Nanobody variants against a DsrE family protein

This site on a DsrE family protein poses a problem of polar recognition. Its loops, strands and helices present aspartates and glutamates mixed with lysines and amides, all groups that are comfortable in water, and a binder has to make up for the water it displaces.

Target sequence: MNQDNKLAIVWTSADKEVAEKMVFMYAYNAAKFEWWDEINFIIWGPSSKLLSEDTDLQDYIKKMKEVGINIYACKACADMYKVSDKLSEIGIEVKYMGKPLTQYLQEDNKVITF

Starting nanobody (VHH): QGQLVESGGGLVQPGGSLRLSCADAGSSLSGYPMGWYRQAPGKERELVARILSDGKMVYADFVKGRFTISRDNAKSTLYLQMNSLKPEDTAMYYCAKRVRRGPGNIITYWGQGTRVTVSA

Folding the sequences together gives this model.
């Protein structure tokens, strides 16, 4: 029997308060306290631009990577905002996320969007 | 639930390699997420690597590229191959098995640990 608990978080909002006070806080603590065996954090939407411009959120992302969260940005979206290079520079894997998200939804991740 | 027993620790020079083993006597590793953790003196225990039941691997950011987790289900053994060791890798290394007893109820079973010392 598969005992894996997997979470995929899709962060879309450009609201810094939502990011700091809910999305990043839950993701960070859920990873730190090991409530999930795998957390995939997907940056897709206006959040891509917000992250590229906000150093507080970039520092928070670094902390999230340190506790083992897999962090991705959708390449198609990041290219539309012209932030793919910047997101790569701060250490985020930028790749096409359509198929991965579909796999999460059809298989064994719990998926939540903010 | 079996007993987790780690082995393979020791003293090694910087740049050296070690392979840690963790055996689960009397039960299977199949179907359970497993991991390696470490604790240096005066520090909190921290994740090193995790391998999920489907074979996906999660590495702490500090070990990417240097360590490899693997599992041999036929031998009921978990491995950690550690290459390019640094003095800051000095710690007690623990094997862990995660067992879900229900929603929100995950129990972690720990081994006794094996010591890794990296010094000139």
């Amino acid at each position: 029997m598969n005992q894996d608990n997997k979470l995929a978080i899709v962060w879309t909002s450009a609201d810094k308060e939502v990011a700091e006070k809910m999305v990043f806080m839950y993701a960070y603590n859920a990873a730190k306290f090991e409530w999930w065996d795998e957390i995939n954090f997907i940056i897709w939407g206006p959040s891509s631009k917000l992250l590229s411009e906000d150093t507080d959120l970039q520092d928070y992302i670094k902390k999230m990577k340190e506790v083992g969260i897999n962090i991705y940005a959708c390449k198609a979206c990041a290219d539309m905002y012209k932030v793919s290079d910047k997101l790569s520079e701060i250490g985020i894997e930028v790749k096409y996320m359509g198929k991965p998200l579909t796999q999460y939804l059809q298989e064994d991740n719990k998926v939540i969007t903010f | 639930q079996g007993q987790l027993v780690e082995s393979g620790g020791g003293l090694v020079q910087p740049g050296g390699s070690l392979r840690l083993s963790c055996a689960d006597a009397g039960s299977s590793l199949s179907g359970y997420p497993m991991g390696w953790y470490r604790q240096a003196p005066g520090k909190e225990r921290e994740l090193v690597a995790r391998i999920l039941s489907d074979g996906k691997m999660v590495y702490a950011d500090f070990v990417k590229g240097r360590f490899t987790i693997s599992r041999d289900n036929a031998k009921s053994t978990l491995y950690l191959q550690m290459n390019s060791l640094k003095p800051e890798d000095t710690a007690m290394y623990y094997c862990a098995k995660r067992v879900r007893r229900g929603p929100g109820n995950i129990i972690t079973y720990w081994g006794q640990g094996t010591r890794v010392t990296v010094s000139a």

Structures and outcomes alike are computed rather than measured, with each effect drawn from a comparison of predicted interfaces. Every variant is made from and compared with the parent, the best design so far. Numbering is sequential along each chain, following no antibody scheme, and residues belong to the binder unless marked as the target's.

The first variant changes Val58 to Ile in CDR2, where the valine only grazes target Asp37 and Gly68. Predicted affinity rises, and this becomes the parent. Isoleucine rests against target Glu38 and Gly68, so its extra carbon probably closes a small gap.

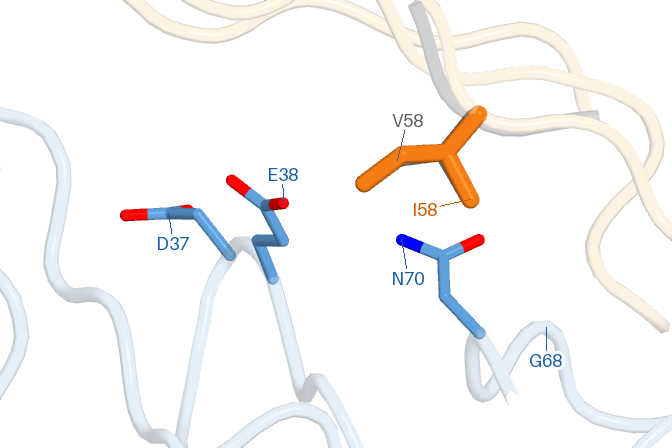
Val58 to Ile, with the old side chain gray, the new one orange and target Asp37, Glu38, Gly68 and Asn70 blue. These views use one predicted model apiece and draw its polar contacts as dashes; the description keeps to bonds found in a majority of the models.

Gly31 to Tyr and Tyr32 to Leu in CDR1 come with Asp54 to Arg in CDR2. Gly31 brushes target Met1 and Gln3, Tyr32 lies against that glutamine, and Asp54 forms a salt bridge with target Lys6. Predicted affinity falls sharply, and no reliable pose emerges. Arginine facing a lysine is one plausible cause.

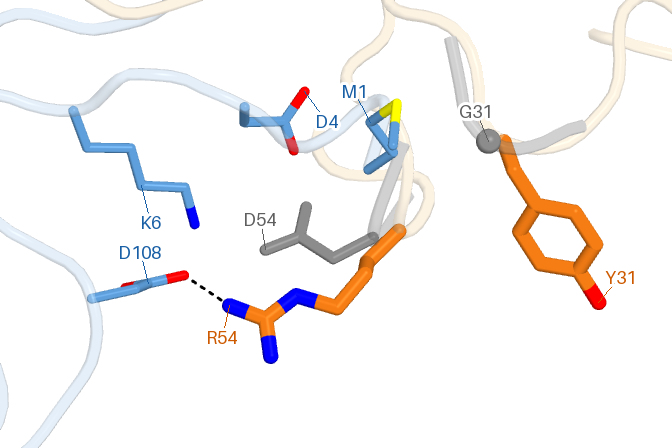
Asp54 to Arg and Gly31 to Tyr, with target Met1, Asp4, Lys6 and Asp108.

Met57 to Thr alters a CDR2 residue with no lasting target contact. Predicted affinity holds about level, and the parent stays. Threonine also leaves the target alone.

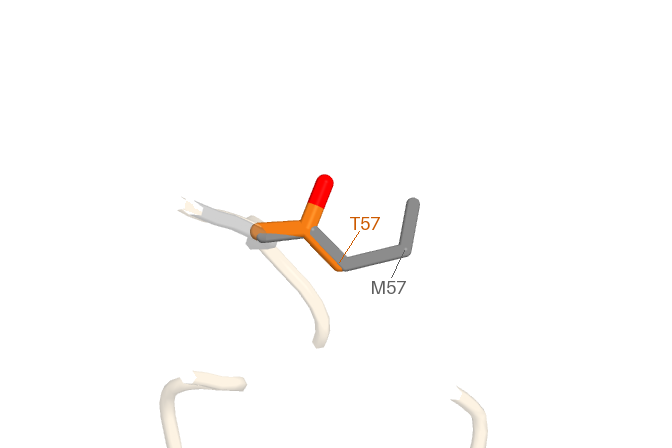
Met57 to Thr, with no target residue nearby.

Arg50 to Pro, Leu52 to Phe and Ser53 to Asn all lie in CDR2. Arg50 pairs with target Glu34 and hydrogen-bonds to the backbone of target Asp37. Leu52 sits against target Asp4, Asp37 and Glu38, while Ser53 hydrogen-bonds to target Asn2 and Asp4. The result is a large fall in predicted affinity, with the binder's placement uncertain. Proline cannot supply arginine's bonds and may also distort the strand.

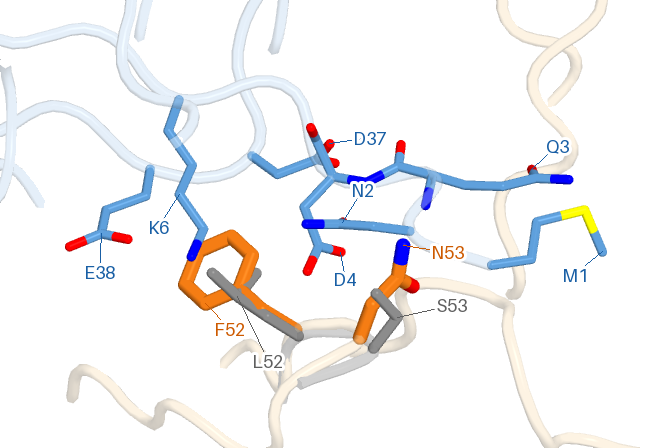
Leu52 to Phe and Ser53 to Asn, laid onto the parent's pose near target Asn2, Asp4, Asp37 and Glu38.

In CDR3, Asn105 to Asp adds a charge where nothing steadily touches the target. Predicted affinity is essentially unchanged, as is the lack of contact, and the parent is kept.

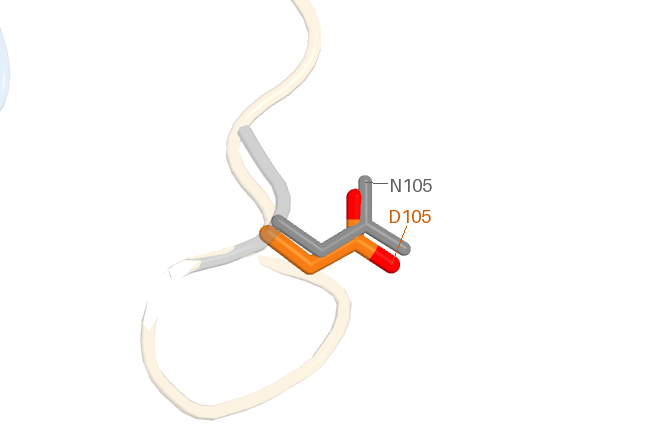
Asn105 to Asp, with no target residue in range.

Gly31 to Ser puts a small side chain where glycine skims target Met1 and Gln3. There is no clear change in predicted affinity, so glycine stays. Serine hardly reaches target Gln3, and Arg100 loses a backbone hydrogen bond to that residue at little apparent cost.

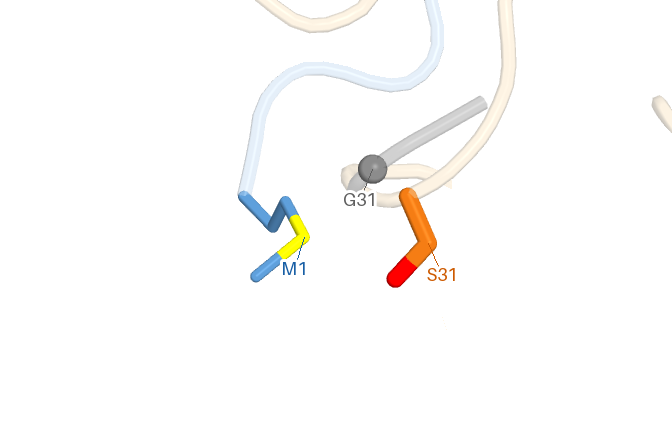
Gly31 to Ser beside target Met1.

Pro33 to Gly, Asp54 to Ile and Arg98 to Tyr span all three CDRs. Pro33 leans on target Gln3 and Asp37, and Asp54 pairs with target Lys6. Arg98 forms salt bridges with target Glu34 and Asp37 and hydrogen-bonds to that glutamate's backbone. Predicted affinity falls steeply. No dependable pose remains, perhaps because charge pairs vanish from two loops at once.

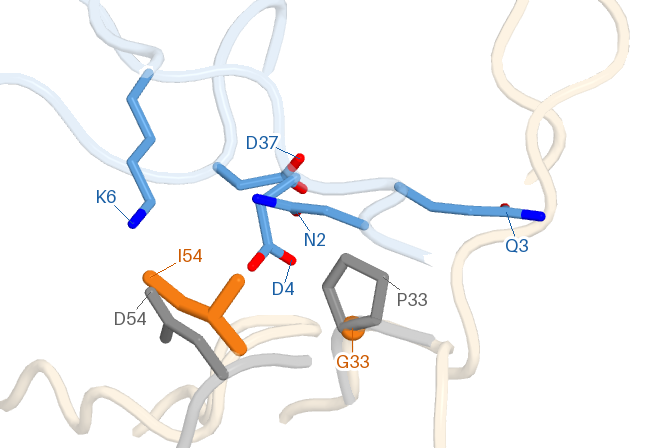
Asp54 to Ile and Pro33 to Gly on the parent's pose, with target Gln3, Asp4, Lys6 and Asp37.

Pro33 to Ala and Ile58 to Ala shorten residues that rest on the target, the first on its Gln3 and Asp37, the second on its Glu38 and Gly68. Predicted affinity falls far below the parent's. Ala33 makes only glancing contact and Ala58 nothing steady, while Tyr32, Arg50 and Arg100 also lose contacts. The original nonpolar pair may help seat these polar residues.

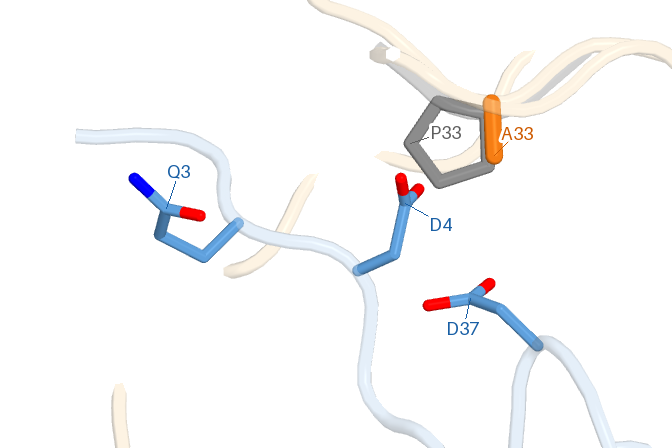
Pro33 to Ala, with target Gln3, Asp4 and Asp37.

Gly31 to Thr accompanies Arg98 to Ile and Arg100 to Leu. Gly31 skirts the target's N-terminus, Arg98 bridges target Glu34 and Asp37, and Arg100 in CDR3 contacts target Gln3 and Asn5. A large fall in predicted affinity follows, without a trustworthy pose. Hydrocarbon side chains are probably poor partners for these acids and amides.

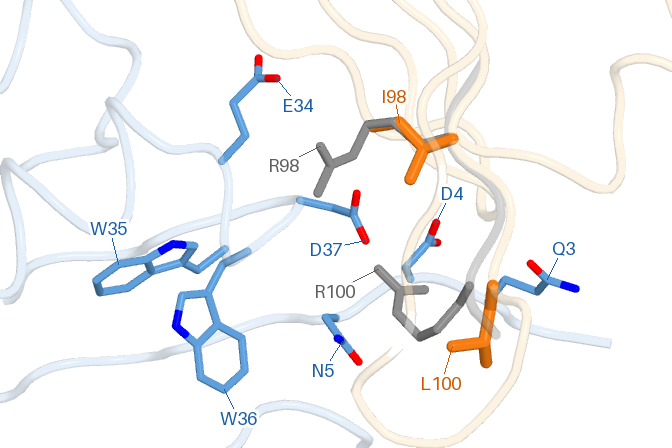
Arg98 to Ile and Arg100 to Leu on the parent's pose, with target Gln3, Asn5, Glu34 and Asp37.

Asp54 to Asn and Arg98 to His replace the partner of target Lys6 and the partner of target Glu34 and Asp37. Predicted affinity falls heavily, and the pose is unresolved. Both replacements are polar but largely uncharged, which suggests that polarity alone is not enough.

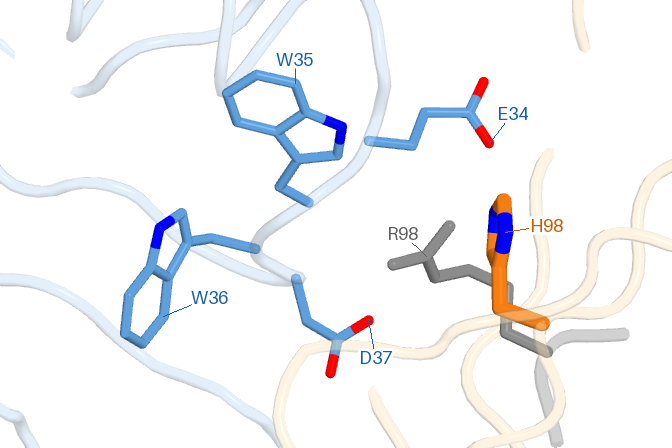
Arg98 to His, with target Glu34, Trp35, Trp36 and Asp37.

Lys56 to Asn changes a CDR2 residue that forms a salt bridge with target Glu38. Predicted affinity scarcely moves, and lysine is retained. Asparagine hydrogen-bonds to the same glutamate and Leu52 gains contact with target Lys6, which may compensate.

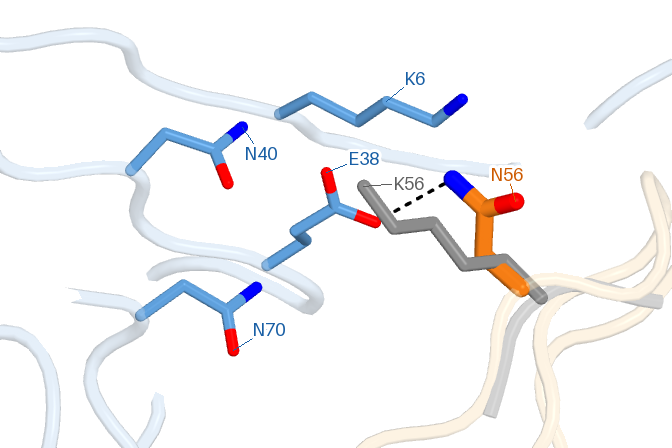
Lys56 to Asn, with target Lys6, Glu38, Asn40 and Asn70.

Arg98 to Lys swaps the positive group facing target Glu34 and Asp37. Predicted affinity falls. Lysine keeps the salt bridges but loses the hydrogen bond to the glutamate's backbone, so arginine's branched guanidinium group seems to offer more than charge.

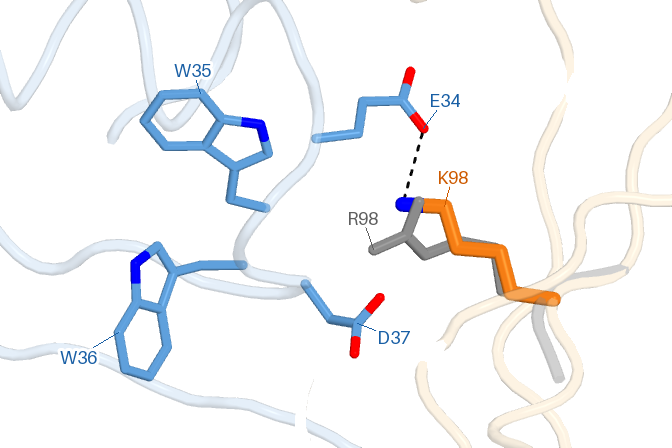
Arg98 to Lys beside the target loop from Glu34 to Asp37.

Met34 to Val in CDR1 joins Met57 to Thr and Asn105 to Asp, all at positions without steady target contact. Predicted affinity rises, and all three edits pass into the parent. The new residues do not engage the target either, so their contacts do not explain the gain. The latter two edits were neutral singly, leaving an indirect effect of Val34 or of the combination as possibilities.

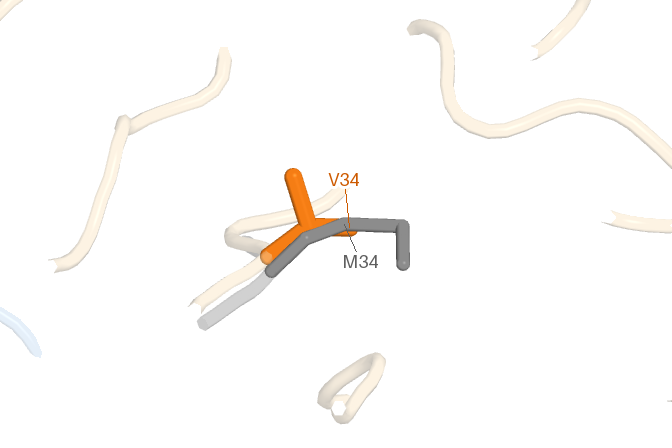
Met34 to Val, with no target residue close enough to draw.

Gly31 to Ser is next paired with Asp54 to Asn. In this parent Gly31 shares a backbone hydrogen bond with target Gln3, and Asp54 pairs with target Lys6 near the like charge of target Asp4. Predicted affinity falls. Both new residues touch the target only lightly, and framework Glu44 loses a salt bridge with target Lys32. Since the serine was tolerated in an earlier parent, the missing charge is the likelier cause.

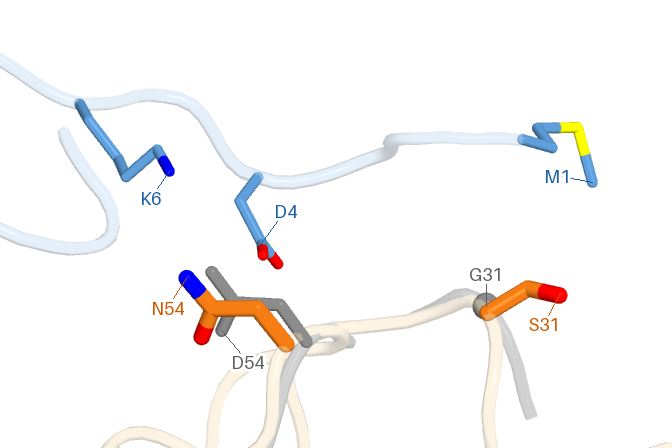
Gly31 to Ser and Asp54 to Asn, with target Met1, Asp4 and Lys6.

Leu52 to Glu, Ser53 to Asn and Arg98 to Asn alter residues that between them contact target Asn2, Asp4, Glu34, Asp37 and Glu38. The fall in predicted affinity is large, and the binder finds no convincing placement. Adding an acid and removing a base among so many carboxylates probably causes repulsion.

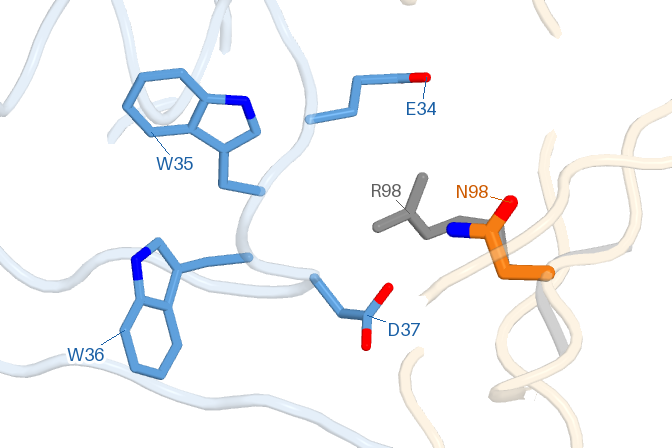
Arg98 to Asn on the parent's pose, with target Glu34 through Asp37.

Asp54 to Glu lengthens the partner of target Lys6, while Gly104 to Leu adds a side chain at a CDR3 position with no steady contact. Predicted affinity rises, and both edits are carried forward. Glu54 keeps the salt bridge and makes a backbone hydrogen bond to target Asp4, and Leu104 settles against target Trp35. Either or both may outweigh the acids near Glu54 and the hydrogen bonds lost by Gly31 and Arg100.

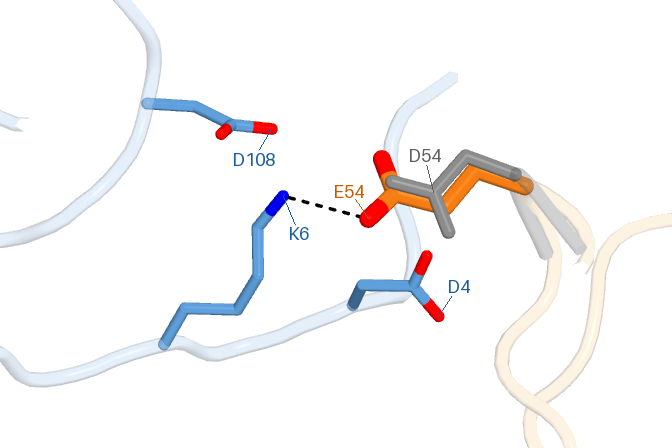
Asp54 to Glu, with target Asp4, Lys6 and Asp108.

Arg50 to Tyr and Leu52 to Lys replace a partner of target Glu34 and the residue lying across target Asp4, Asp37 and Glu38. Predicted affinity falls sharply, leaving no credible pose. A positive charge at 52 apparently cannot make up for the arginine's bonds and the leucine's fit.

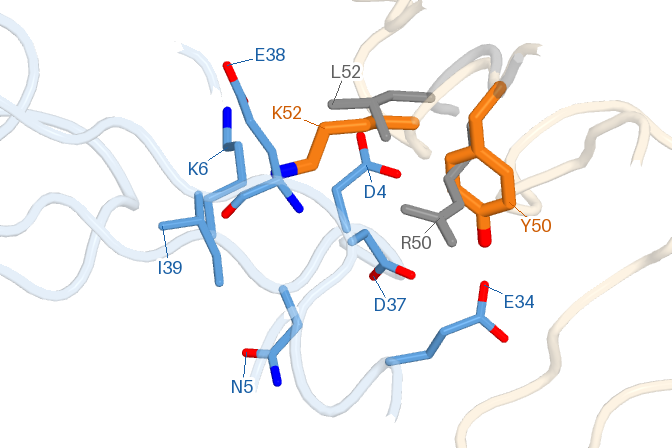
Leu52 to Lys and Arg50 to Tyr on the parent's pose, with target Asp4, Lys6, Glu34, Asp37 and Glu38.

Ser53 to Gly, Ile58 to Leu and Leu104 to Arg come together. The serine hydrogen-bonds to target Asp4, the isoleucine covers target Glu38 and Gly68, and the leucine meets target Trp35. Predicted affinity falls a long way. Gly53 keeps only the backbone bond, Leu58 misses target Gly68, Arg104 holds no contact, and framework Asp61 parts from target Lys65. Several small losses probably add up.

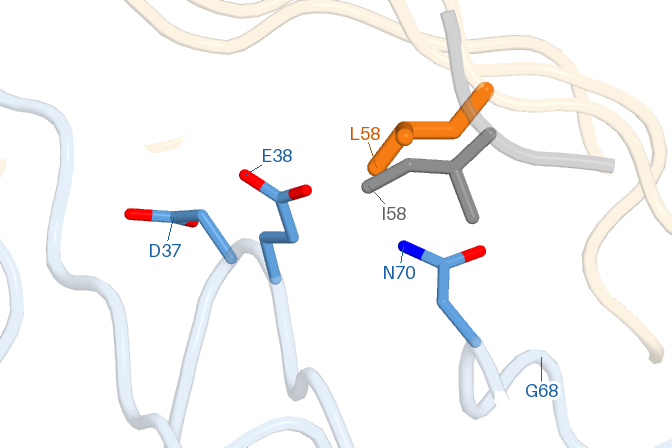
Ile58 to Leu, with target Asp37, Glu38, Gly68 and Asn70.

Tyr32 to Phe, Arg50 to Tyr and Arg98 to Tyr change the ring on target Gln3 and both arginines at target Glu34 and Asp37. Predicted affinity falls greatly, and the complex cannot be modelled with confidence. The likely reason is that those acids lose their positive partners.

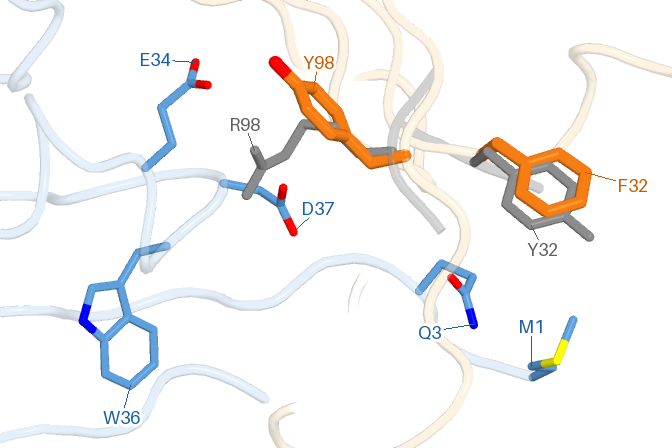
Arg98 to Tyr and Tyr32 to Phe on the parent's pose, with target Gln3, Glu34 and Asp37.

The best design overall combines Met34 to Val, Asp54 to Glu, Met57 to Thr, Val58 to Ile, Gly104 to Leu and Asn105 to Asp. Its predicted affinity is far above that of the start, and its interface is modelled confidently.

Final sequence: QGQLVESGGGLVQPGGSLRLSCADAGSSLSGYPVGWYRQAPGKERELVARILSEGKTIYADFVKGRFTISRDNAKSTLYLQMNSLKPEDTAMYYCAKRVRRGPLDIITYWGQGTRVTVSA

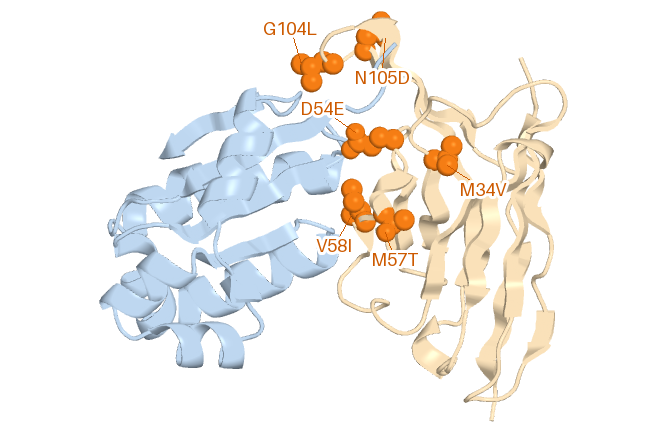
The final complex, with the target pale blue, the binder pale orange and side chains that differ from the start as orange spheres.

Against this target, the predictions favor arginines at binder positions 50 and 98, meeting target Glu34 and Asp37 with both charge and hydrogen bonds. Only position 98 was tested alone, and there even lysine falls short. They also favor an acid at 54 facing target Lys6, despite the target's neighbouring acids.

Around these charges, the preferred designs keep Pro33, Leu52 and Ile58 for close packing, Ser53 for its bond to target Asp4, and Leu104 against target Trp35, though only Ile58 is supported by a single-edit variant. Positions 31, 56, 57 and 105 tolerate the small polar replacements tried singly. The changes to avoid, on these predictions, are removing the central arginines, neutralizing or reversing the charge at 54, putting a charge at 52, and trimming the nonpolar side chains that rest on the target.